Client: The target is malonyl-(acyl-carrier protein) O-methyltransferase from Bacillota: MSTKAEQFDQLARHLFAPVYPVIARQFLEKSKISSGLCLDLGCGSGYLGLAIAELSDLKVSLVDSDPEMLAIARRNINDCQLQNRASILLADVHQIPLASGSVQLVVSRGSVFFWQDLPRAFREIYRVLAPGGMAFIGGGFGTSELKKQIDEEMRQRHPNWSEHLRENIGAAAPEKYRTVMAEAGIADYYIDHSPIGMWIVFEKNSAEAGSQKNI

The starting binder is a nanobody, numbered sequentially along its chain: EVQLVESGGGLVQPGGSLRLSCAASGFSFRLYAMSWVRQAPGKGLEWVATIEGFFGNTYYVDSVKGRFTISRDNAKKSLYLQMNSLRAEDTAVYYCARVRFFNPNRPGVDYIDHRGQGTLVTVSS

Predicted structure:
Amino acid sequence: MSTKAEQFDQLARHLFAPVYPVIARQFLEKSKISSGLCLDLGCGSGYLGLAIAELSDLKVSLVDSDPEMLAIARRNINDCQLQNRASILLADVHQIPLASGSVQLVVSRGSVFFWQDLPRAFREIYRVLAPGGMAFIGGGFGTSELKKQIDEEMRQRHPNWSEHLRENIGAAAPEKYRTVMAEAGIADYYIDHSPIGMWIVFEKNSAEAGSQKNI
Amino acid sequence: EVQLVESGGGLVQPGGSLRLSCAASGFSFRLYAMSWVRQAPGKGLEWVATIEGFFGNTYYVDSVKGRFTISRDNAKKSLYLQMNSLRAEDTAVYYCARVRFFNPNRPGVDYIDHRGQGTLVTVSS
Repeated sequence: MSTKAEQFDQLARHLFAPVYPVIARQFLEKSKISSGLCLDLGCGSGYLGLAIAELSDLKVSLVDSDPEMLAIARRNINDCQLQNRASILLADVHQIPLASGSVQLVVSRGSVFFWQDLPRAFREIYRVLAPGGMAFIGGGFGTSELKKQIDEEMRQRHPNWSEHLRENIGAAAPEKYRTVMAEAGIADYYIDHSPIGMWIVFEKNSAEAGSQKNI
Repeated sequence: EVQLVESGGGLVQPGGSLRLSCAASGFSFRLYAMSWVRQAPGKGLEWVATIEGFFGNTYYVDSVKGRFTISRDNAKKSLYLQMNSLRAEDTAVYYCARVRFFNPNRPGVDYIDHRGQGTLVTVSS
């Protein structure tokens, strides 16, 4: 009998699989970050982080608070033969066990809607970002074609699918996250909100002009 | 501190051209969609054009399509508006604006969180 984590992995593998390389490529193109450390927060099966590792020179930490999901993610690292490029990390996004300024890229798809203390989680993400580092936090489907395919299947599986999308990434979401980012004290952010998804995009200010480098 | 400083306005005859510039500082310019908006005497703000931060897709109000070109230089943190074939109805104060969110299907002045002092464009016969 398959576990809950294995059931989630089957859905990710068979329905959502095409989304991960599409959005990974979009994040890499937008950020122009290709090396260093990337975190996939709330990674689930790990496919977004693994796509980033395959499309870049980044090392990826697949972060989740559920040990059963991380067991699946570790298996998927091995299946992709990415053991030298990816690792798992059991952690809570509200207290990330990494040094300040140590991470170049943070990504998270479909997890933020379950975080209990949004300003604290965003402050932790901002803390671990290196100067010039960027974060992409939200939910999205990559293309309108992929969203259409997923919507059709998910409406059959989940009668409230459209309502859940509206709650999480609908018209009211930009104002919610504007308030969250103000409370977190994060000044440089943009909300990329469209019919195919919502991404809170922010970076840690690189005060390189006029400042001394003393890392 | 966020600063947006427009320049390049002036007096021009109908059919003439102007190029507006906006110097941005105090924020991560490349993240943001940037807009030009304008306010004619005694009127409210009107959206004119927007350019996205990363891929640079552009959007225009119908009345300026084919005449105006929005552009940006992320390295120089600068936004531009090339205005050709100017008409009397283009007379307005033009503002450079930073946008938290832009909906290409419902363009407008919503979600502008900062704008500059403006630069006056007068198109007079």

Consultant: The structures and binding effects here are all model predictions, so experiments might show something different.

Client: What does F54->Y do in the binder's CDR2?

Consultant: It is predicted to be deleterious. F54 rests against target K30, M134 and V201, whereas the tyrosine design cannot be placed reliably. The added hydroxyl may be poorly accommodated on this largely nonpolar patch. The starting design remains the current lead.

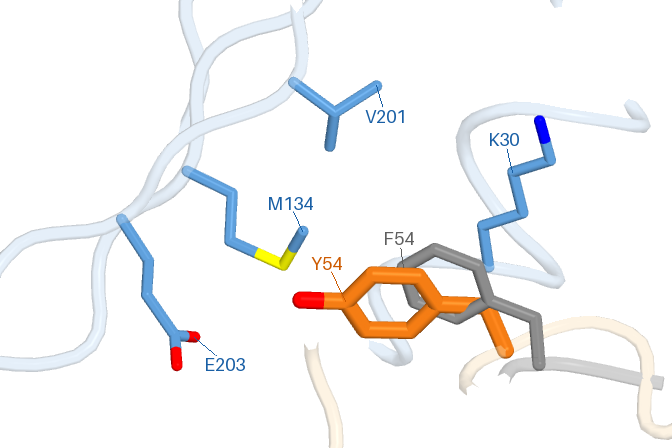
F54->Y is shown with the old side chain gray, the new one orange, and target K30, M134, V201 and E203 blue. Only one of the repeated predictions is pictured each time, with dashes for its possible hydrogen bonds; the discussion ignores those that don't recur across predictions.

Client: And L31->T, in CDR1?

Consultant: That is a large predicted loss. Leucine lies against target D188 and E203, but with threonine no dependable binding arrangement emerges. A shorter, more polar side chain probably offers too little hydrophobic surface here.

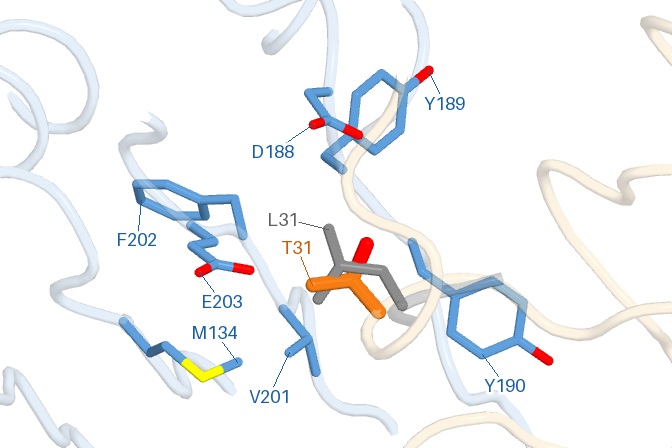
L31->T is shown near target D188, Y189, Y190 and E203.

Client: What about L31->I at the same position?

Consultant: It scores above the current lead and takes its place. The side chain's contacts shift from target D188 and E203 to Y189 and Y190. Binder Y32 also reaches target Y190, although binder S28 loses its hydrogen bond to E203. Isoleucine has leucine's size but branches nearer the backbone, a shape that seems to pair it with aromatic partners better suited to a hydrocarbon.

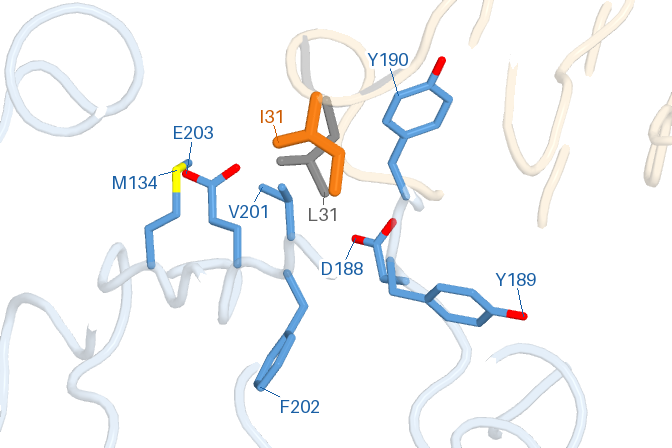
L31->I is shown near target D188, Y189, Y190 and E203.

Client: With I31 in place, how does R100->D fare in CDR3?

Consultant: It scores far below the current lead. Arginine lies along target R178 and Y189, and hydrogen-bonds to the Y189 side chain and the backbones of A187 and Y189. Its own backbone pairs with target I191. The aspartate design has no reliable placement, plausibly because a short acid can neither reach as far nor donate those side-chain hydrogen bonds.

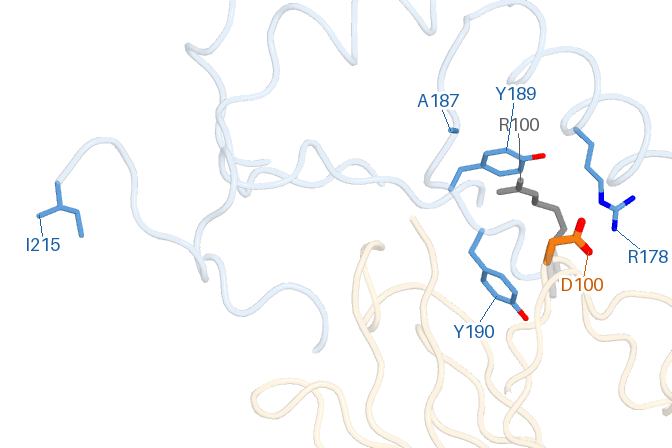
R100->D appears beside target R178, A187, Y189 and Y190.

Client: One residue along, what comes of F101->I?

Consultant: A large predicted gain, and this becomes the current lead. Isoleucine keeps phenylalanine's contacts with target P174 and I191 but leaves H193. Binder F102 trades its hydrogen bond to target Y190 for packing against it, and forms backbone-to-backbone hydrogen bonds with I191 and H193. The smaller hydrophobic side chain may let CDR3 settle more closely along that target strand.

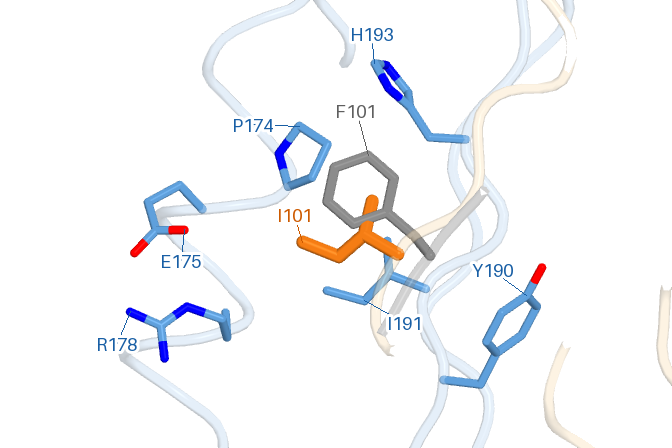
F101->I appears among target P174, Y190, I191 and H193.

Client: How about A33->L/N103->D/Y111->S, across CDR1 and CDR3?

Consultant: The combination is predicted to be very harmful. In the current lead, A33 sits against target Y190, N103 meets target H193, and Y111 grazes target E175. The new design yields no trustworthy complex. Leucine might crowd Y190, but the three effects cannot be separated.

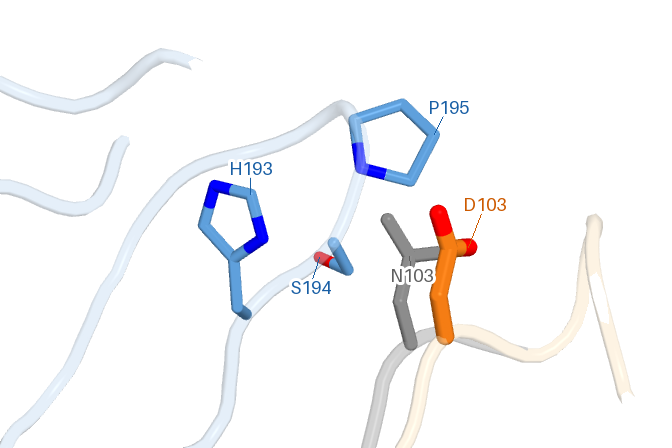
N103->D is shown with target H193, S194 and P195.

Client: And R30->Y/I31->V/I101->L, in those same loops?

Consultant: That scores far below the current lead, and its position on the target is uncertain. Binder R30 makes a salt bridge with target E203, which tyrosine cannot reproduce, and a hydrogen bond to the backbone of target S31. Valine shortens the side chain facing target Y189 and Y190, and leucine reshapes the one facing target P174 and I191. Lost charge or poorer fit could each contribute.

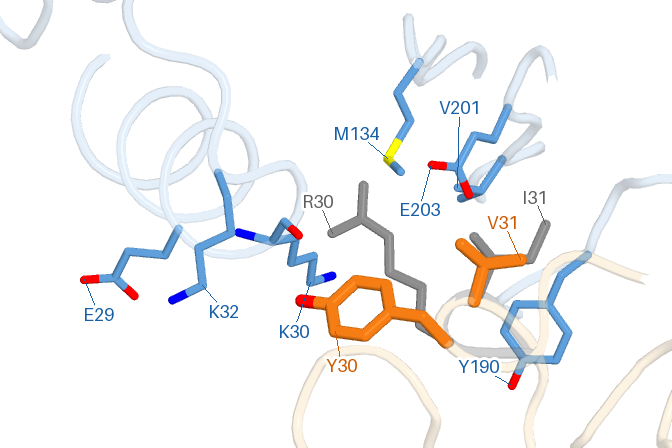
R30->Y/I31->V is laid onto the earlier design's pose, near target K30, Y190, V201 and E203.

Client: What happens with F27->K in CDR1 plus F102->M/Y111->N in CDR3?

Consultant: The result is a large predicted loss. Lysine exchanges a faint contact with target D188 for packing on N205. Methionine preserves the contacts with target Y190, I191 and H193, and asparagine gives up a glancing touch on E175. Elsewhere, binder S28 and R100 each lose a hydrogen bond, and binder E52 approaches the like-charged target D192. These indirect changes may matter, though no single replacement can be blamed.

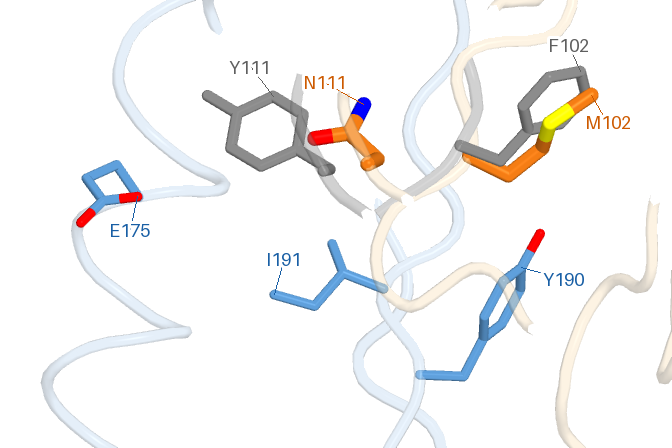
F102->M/Y111->N is shown with target E175, Y190 and I191.

Client: Where does F54->L/R100->S/Y111->F land?

Consultant: It scores far below the current lead. Leucine still meets target K30 and M134, swapping V201 for F136, and binder F111 only skims the surface. Serine retains the backbone pairing with target I191 but none of arginine's side-chain contacts. Binder I31 and Y32 also come away from target Y190. Losing the arginine network is a plausible cause, although this design does not isolate it.

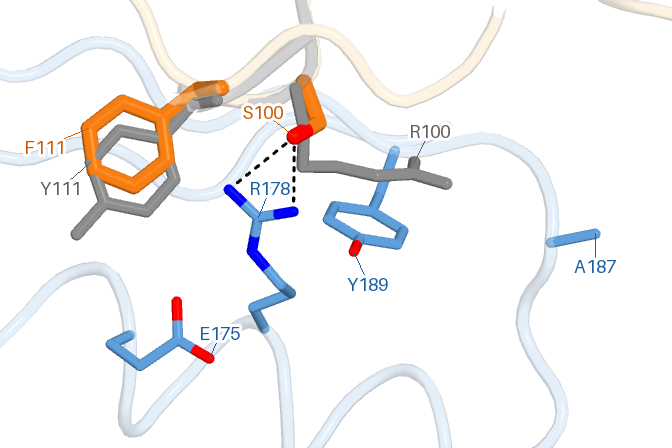
R100->S/Y111->F appears with target E175, R178, A187 and Y189.

Client: What is the effect of Y32->F in CDR1?

Consultant: It is predicted to be neutral, and the current lead keeps tyrosine. Removing the hydroxyl removes hydrogen bonds to target D188 and the Y189 backbone, but the ring still lies against Y189 and Y190 and now touches D188. Binder S28 and I31 gain some packing too. The ring appears to matter more than the hydroxyl.

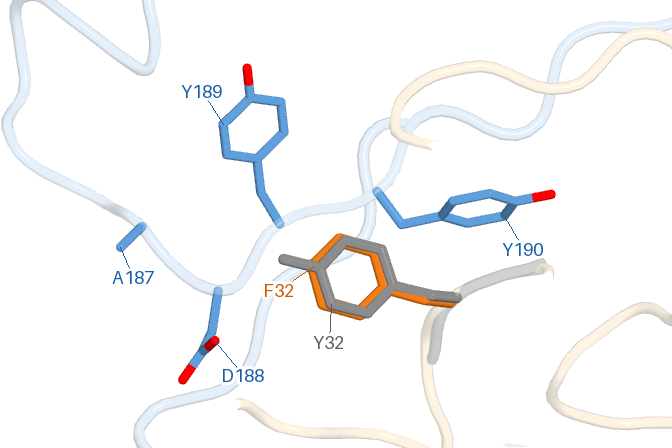
Y32->F is shown beside target A187, D188, Y189 and Y190.

Client: How does F55->G/V99->Y/N103->S do, spanning CDR2 and CDR3?

Consultant: It is predicted to be beneficial, so all three replacements enter the current lead. Glycine gives up packing on target E29 and K30, while position 99 only brushes target Y190 with either residue. Serine turns a packing contact with target H193 into a hydrogen bond.

Binder F54 also gains target F136, and binder F102 exchanges its backbone bonds to target I191 and H193 for one to Y190. The serine bond could help, as could a more flexible CDR2 that lets F54 settle, but the gain belongs to the set.

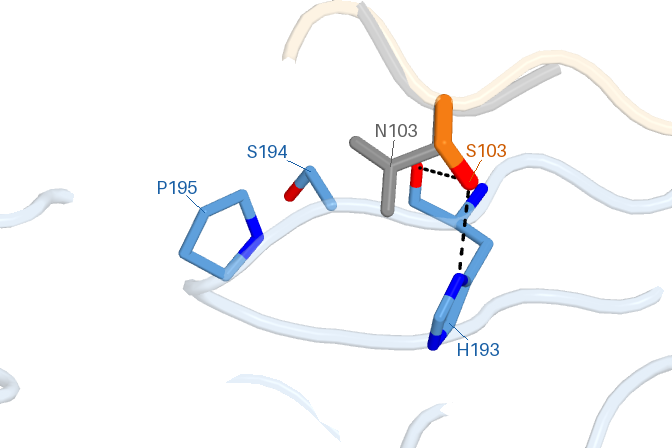
N103->S is shown with target H193, S194 and P195.

Client: From there, what about F54->D/F102->N/P104->H?

Consultant: It is predicted to be strongly deleterious. In the current lead, F54 covers target K30, M134, F136 and V201, F102 leans on target Y190, and P104 meets target S194. With all three made polar or charged, no convincing complex forms, perhaps because nonpolar packing suffers in two loops at once.

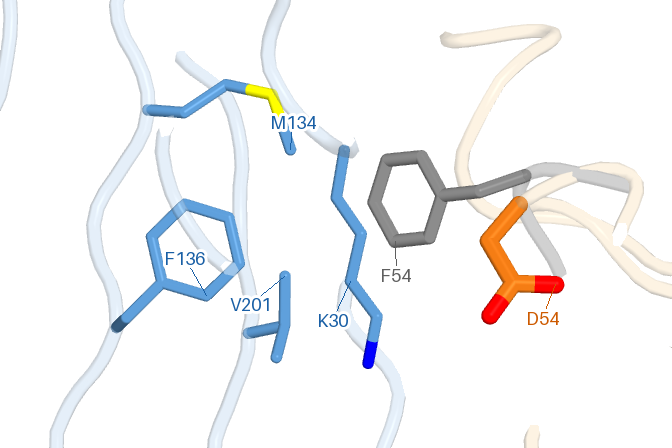
The F54->D replacement is shown with target K30, M134, F136 and V201.

Client: Back in CDR1, how does Y32->P compare?

Consultant: It scores below the current lead. Proline still touches target Y190, but loses tyrosine's packing against Y189 and its hydrogen bonds to D188 and the Y189 backbone. Neighbouring binder I31 also leaves target Y189 and picks up M134. Since phenylalanine lacks the same hydrogen bonds at no evident cost, the likelier causes are the missing aromatic ring or the constraint proline puts on the loop's backbone.

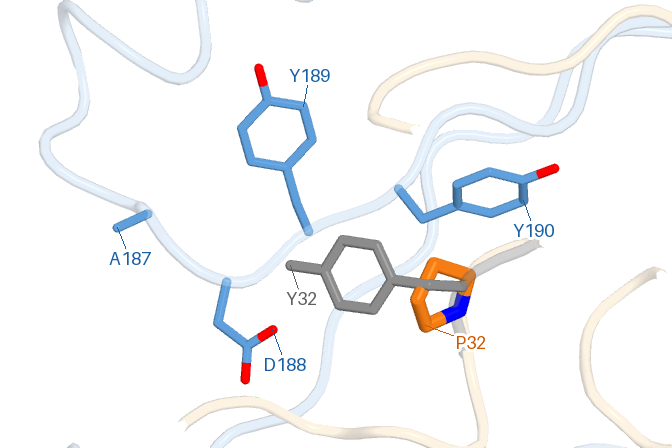
Y32->P is shown beside target A187, D188, Y189 and Y190.

Client: And F54->D by itself?

Consultant: That is a predicted loss. Aspartate keeps only target K30, leaving M134, F136 and V201, and binder E52 moves near the acidic target D192. As with F54->Y, polarity seems unwelcome on this patch, even with a lysine nearby. The loss is smaller than for the triple replacement, which suggests that F102->N, P104->H or both add to the damage there.

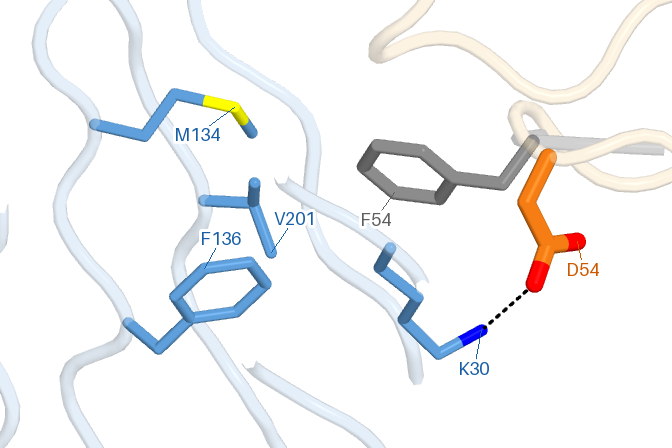
F54->D appears among target K30, M134, F136 and V201.

Client: What does N57->S do, further along CDR2?

Consultant: It is predicted to be harmless but brings no gain, so asparagine stays. Neither side chain keeps up a contact with the target, which probably explains the indifference. Binder F102 switches a backbone hydrogen bond from target Y190 to H193, with no apparent net effect.

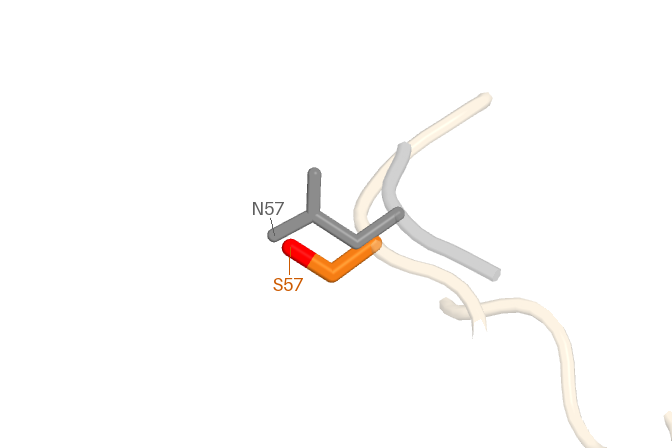
N57->S is shown with no target residue close enough to be drawn.

Client: How does A33->V fare in CDR1?

Consultant: A large loss is predicted. Both alanine and valine sit against target Y190, but with valine, binder I31 loses target Y190 and V201, and binder F54 loses target F136. A few new CDR1 contacts with target A187, D188 and E203 evidently do not compensate. The two extra methyl groups may act as a wedge in a space that fits only a small residue, which would also agree with the result for the combination containing A33->L.

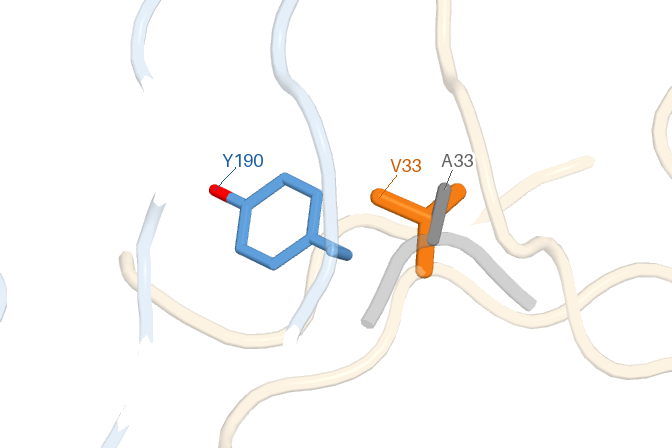
A33->V is shown next to target Y190.

Client: What about R106->S in CDR3?

Consultant: It scores about level with the current lead, which retains arginine. That side chain only grazes target A171 and H193, and serine has no lasting contact. Unlike binder R100, this arginine lies at the fringe of the interface, where its length and charge seem to contribute little.

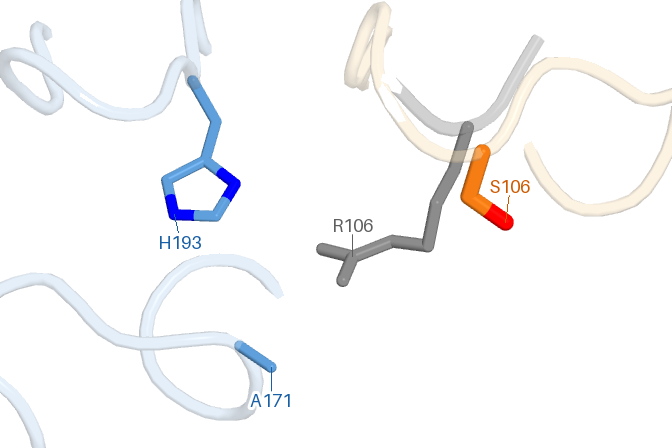
R106->S appears near target A171 and H193.

Client: And F27->N/S28->T/R100->W, across CDR1 and CDR3?

Consultant: Together they are predicted to be very harmful. Position 27 makes only faint contact with either residue. Threonine keeps serine's hydrogen bonds to target D188 but loses those to E203 and N205. Tryptophan spreads over target P174, E175, R178 and I191 and retains the backbone pairing with I191, yet gives up arginine's hydrogen bonds to A187 and Y189. Broad packing may be a poor substitute for these directed bonds, though the share of each replacement is unknown.

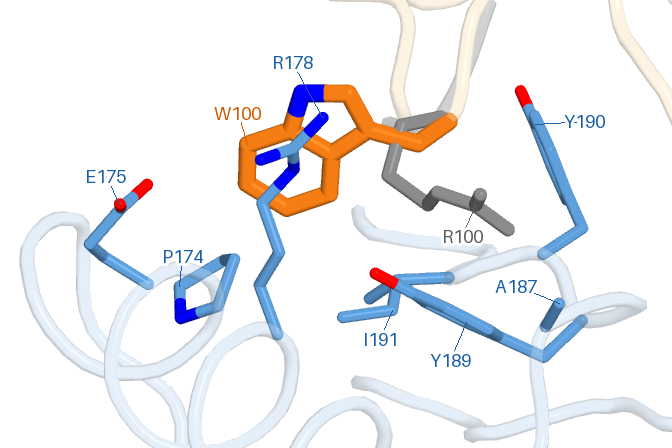
R100->W is shown with target P174, E175, R178, A187, Y189 and I191.

Client: Which design comes out best overall?

Consultant: The one carrying L31->I/F55->G/V99->Y/F101->I/N103->S. It scores far above the starting nanobody, and its interface is predicted with confidence.

Its sequence is: EVQLVESGGGLVQPGGSLRLSCAASGFSFRIYAMSWVRQAPGKGLEWVATIEGFGGNTYYVDSVKGRFTISRDNAKKSLYLQMNSLRAEDTAVYYCARYRIFSPNRPGVDYIDHRGQGTLVTVSS

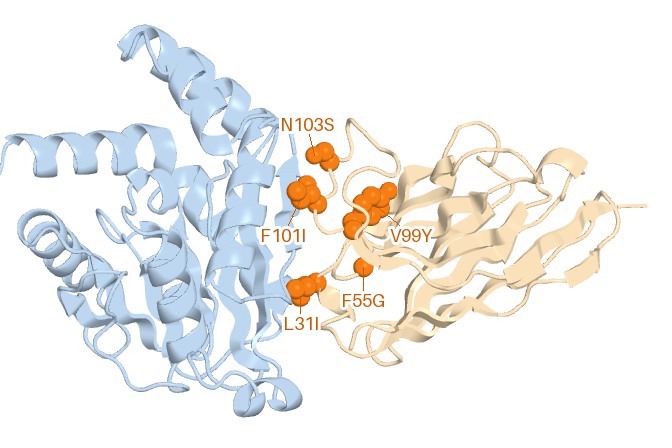
The whole final complex is shown with the target pale blue, the binder pale orange, and the side chains that differ from the start as orange spheres.

Client: So what does this target want from a binder?

Consultant: The predictions favor a binder that grips the target stretch from A187 to H193 with both CDR1 and CDR3. In CDR1, that means isoleucine at 31 and an aromatic ring at 32 against target Y189 and Y190, with a small alanine at 33. Binder S28 and R30 add polar links to target D188 and E203, though neither is varied alone. In CDR2, phenylalanine at 54 is the preferred cover for target M134, F136 and V201.

In CDR3, they favor arginine at 100, hydrogen-bonding to target A187 and Y189, and isoleucine over phenylalanine at 101, against target P174 and I191. Binder F102 and S103 continue the contact along target Y190 and H193, but the evidence for them, as for G55 and Y99, comes only from combined replacements. Binder positions 57 and 106 tolerate serine.

The predictions argue against polar side chains at 31 or 54, proline at 32, extra bulk at 33, and giving up the arginine at 100.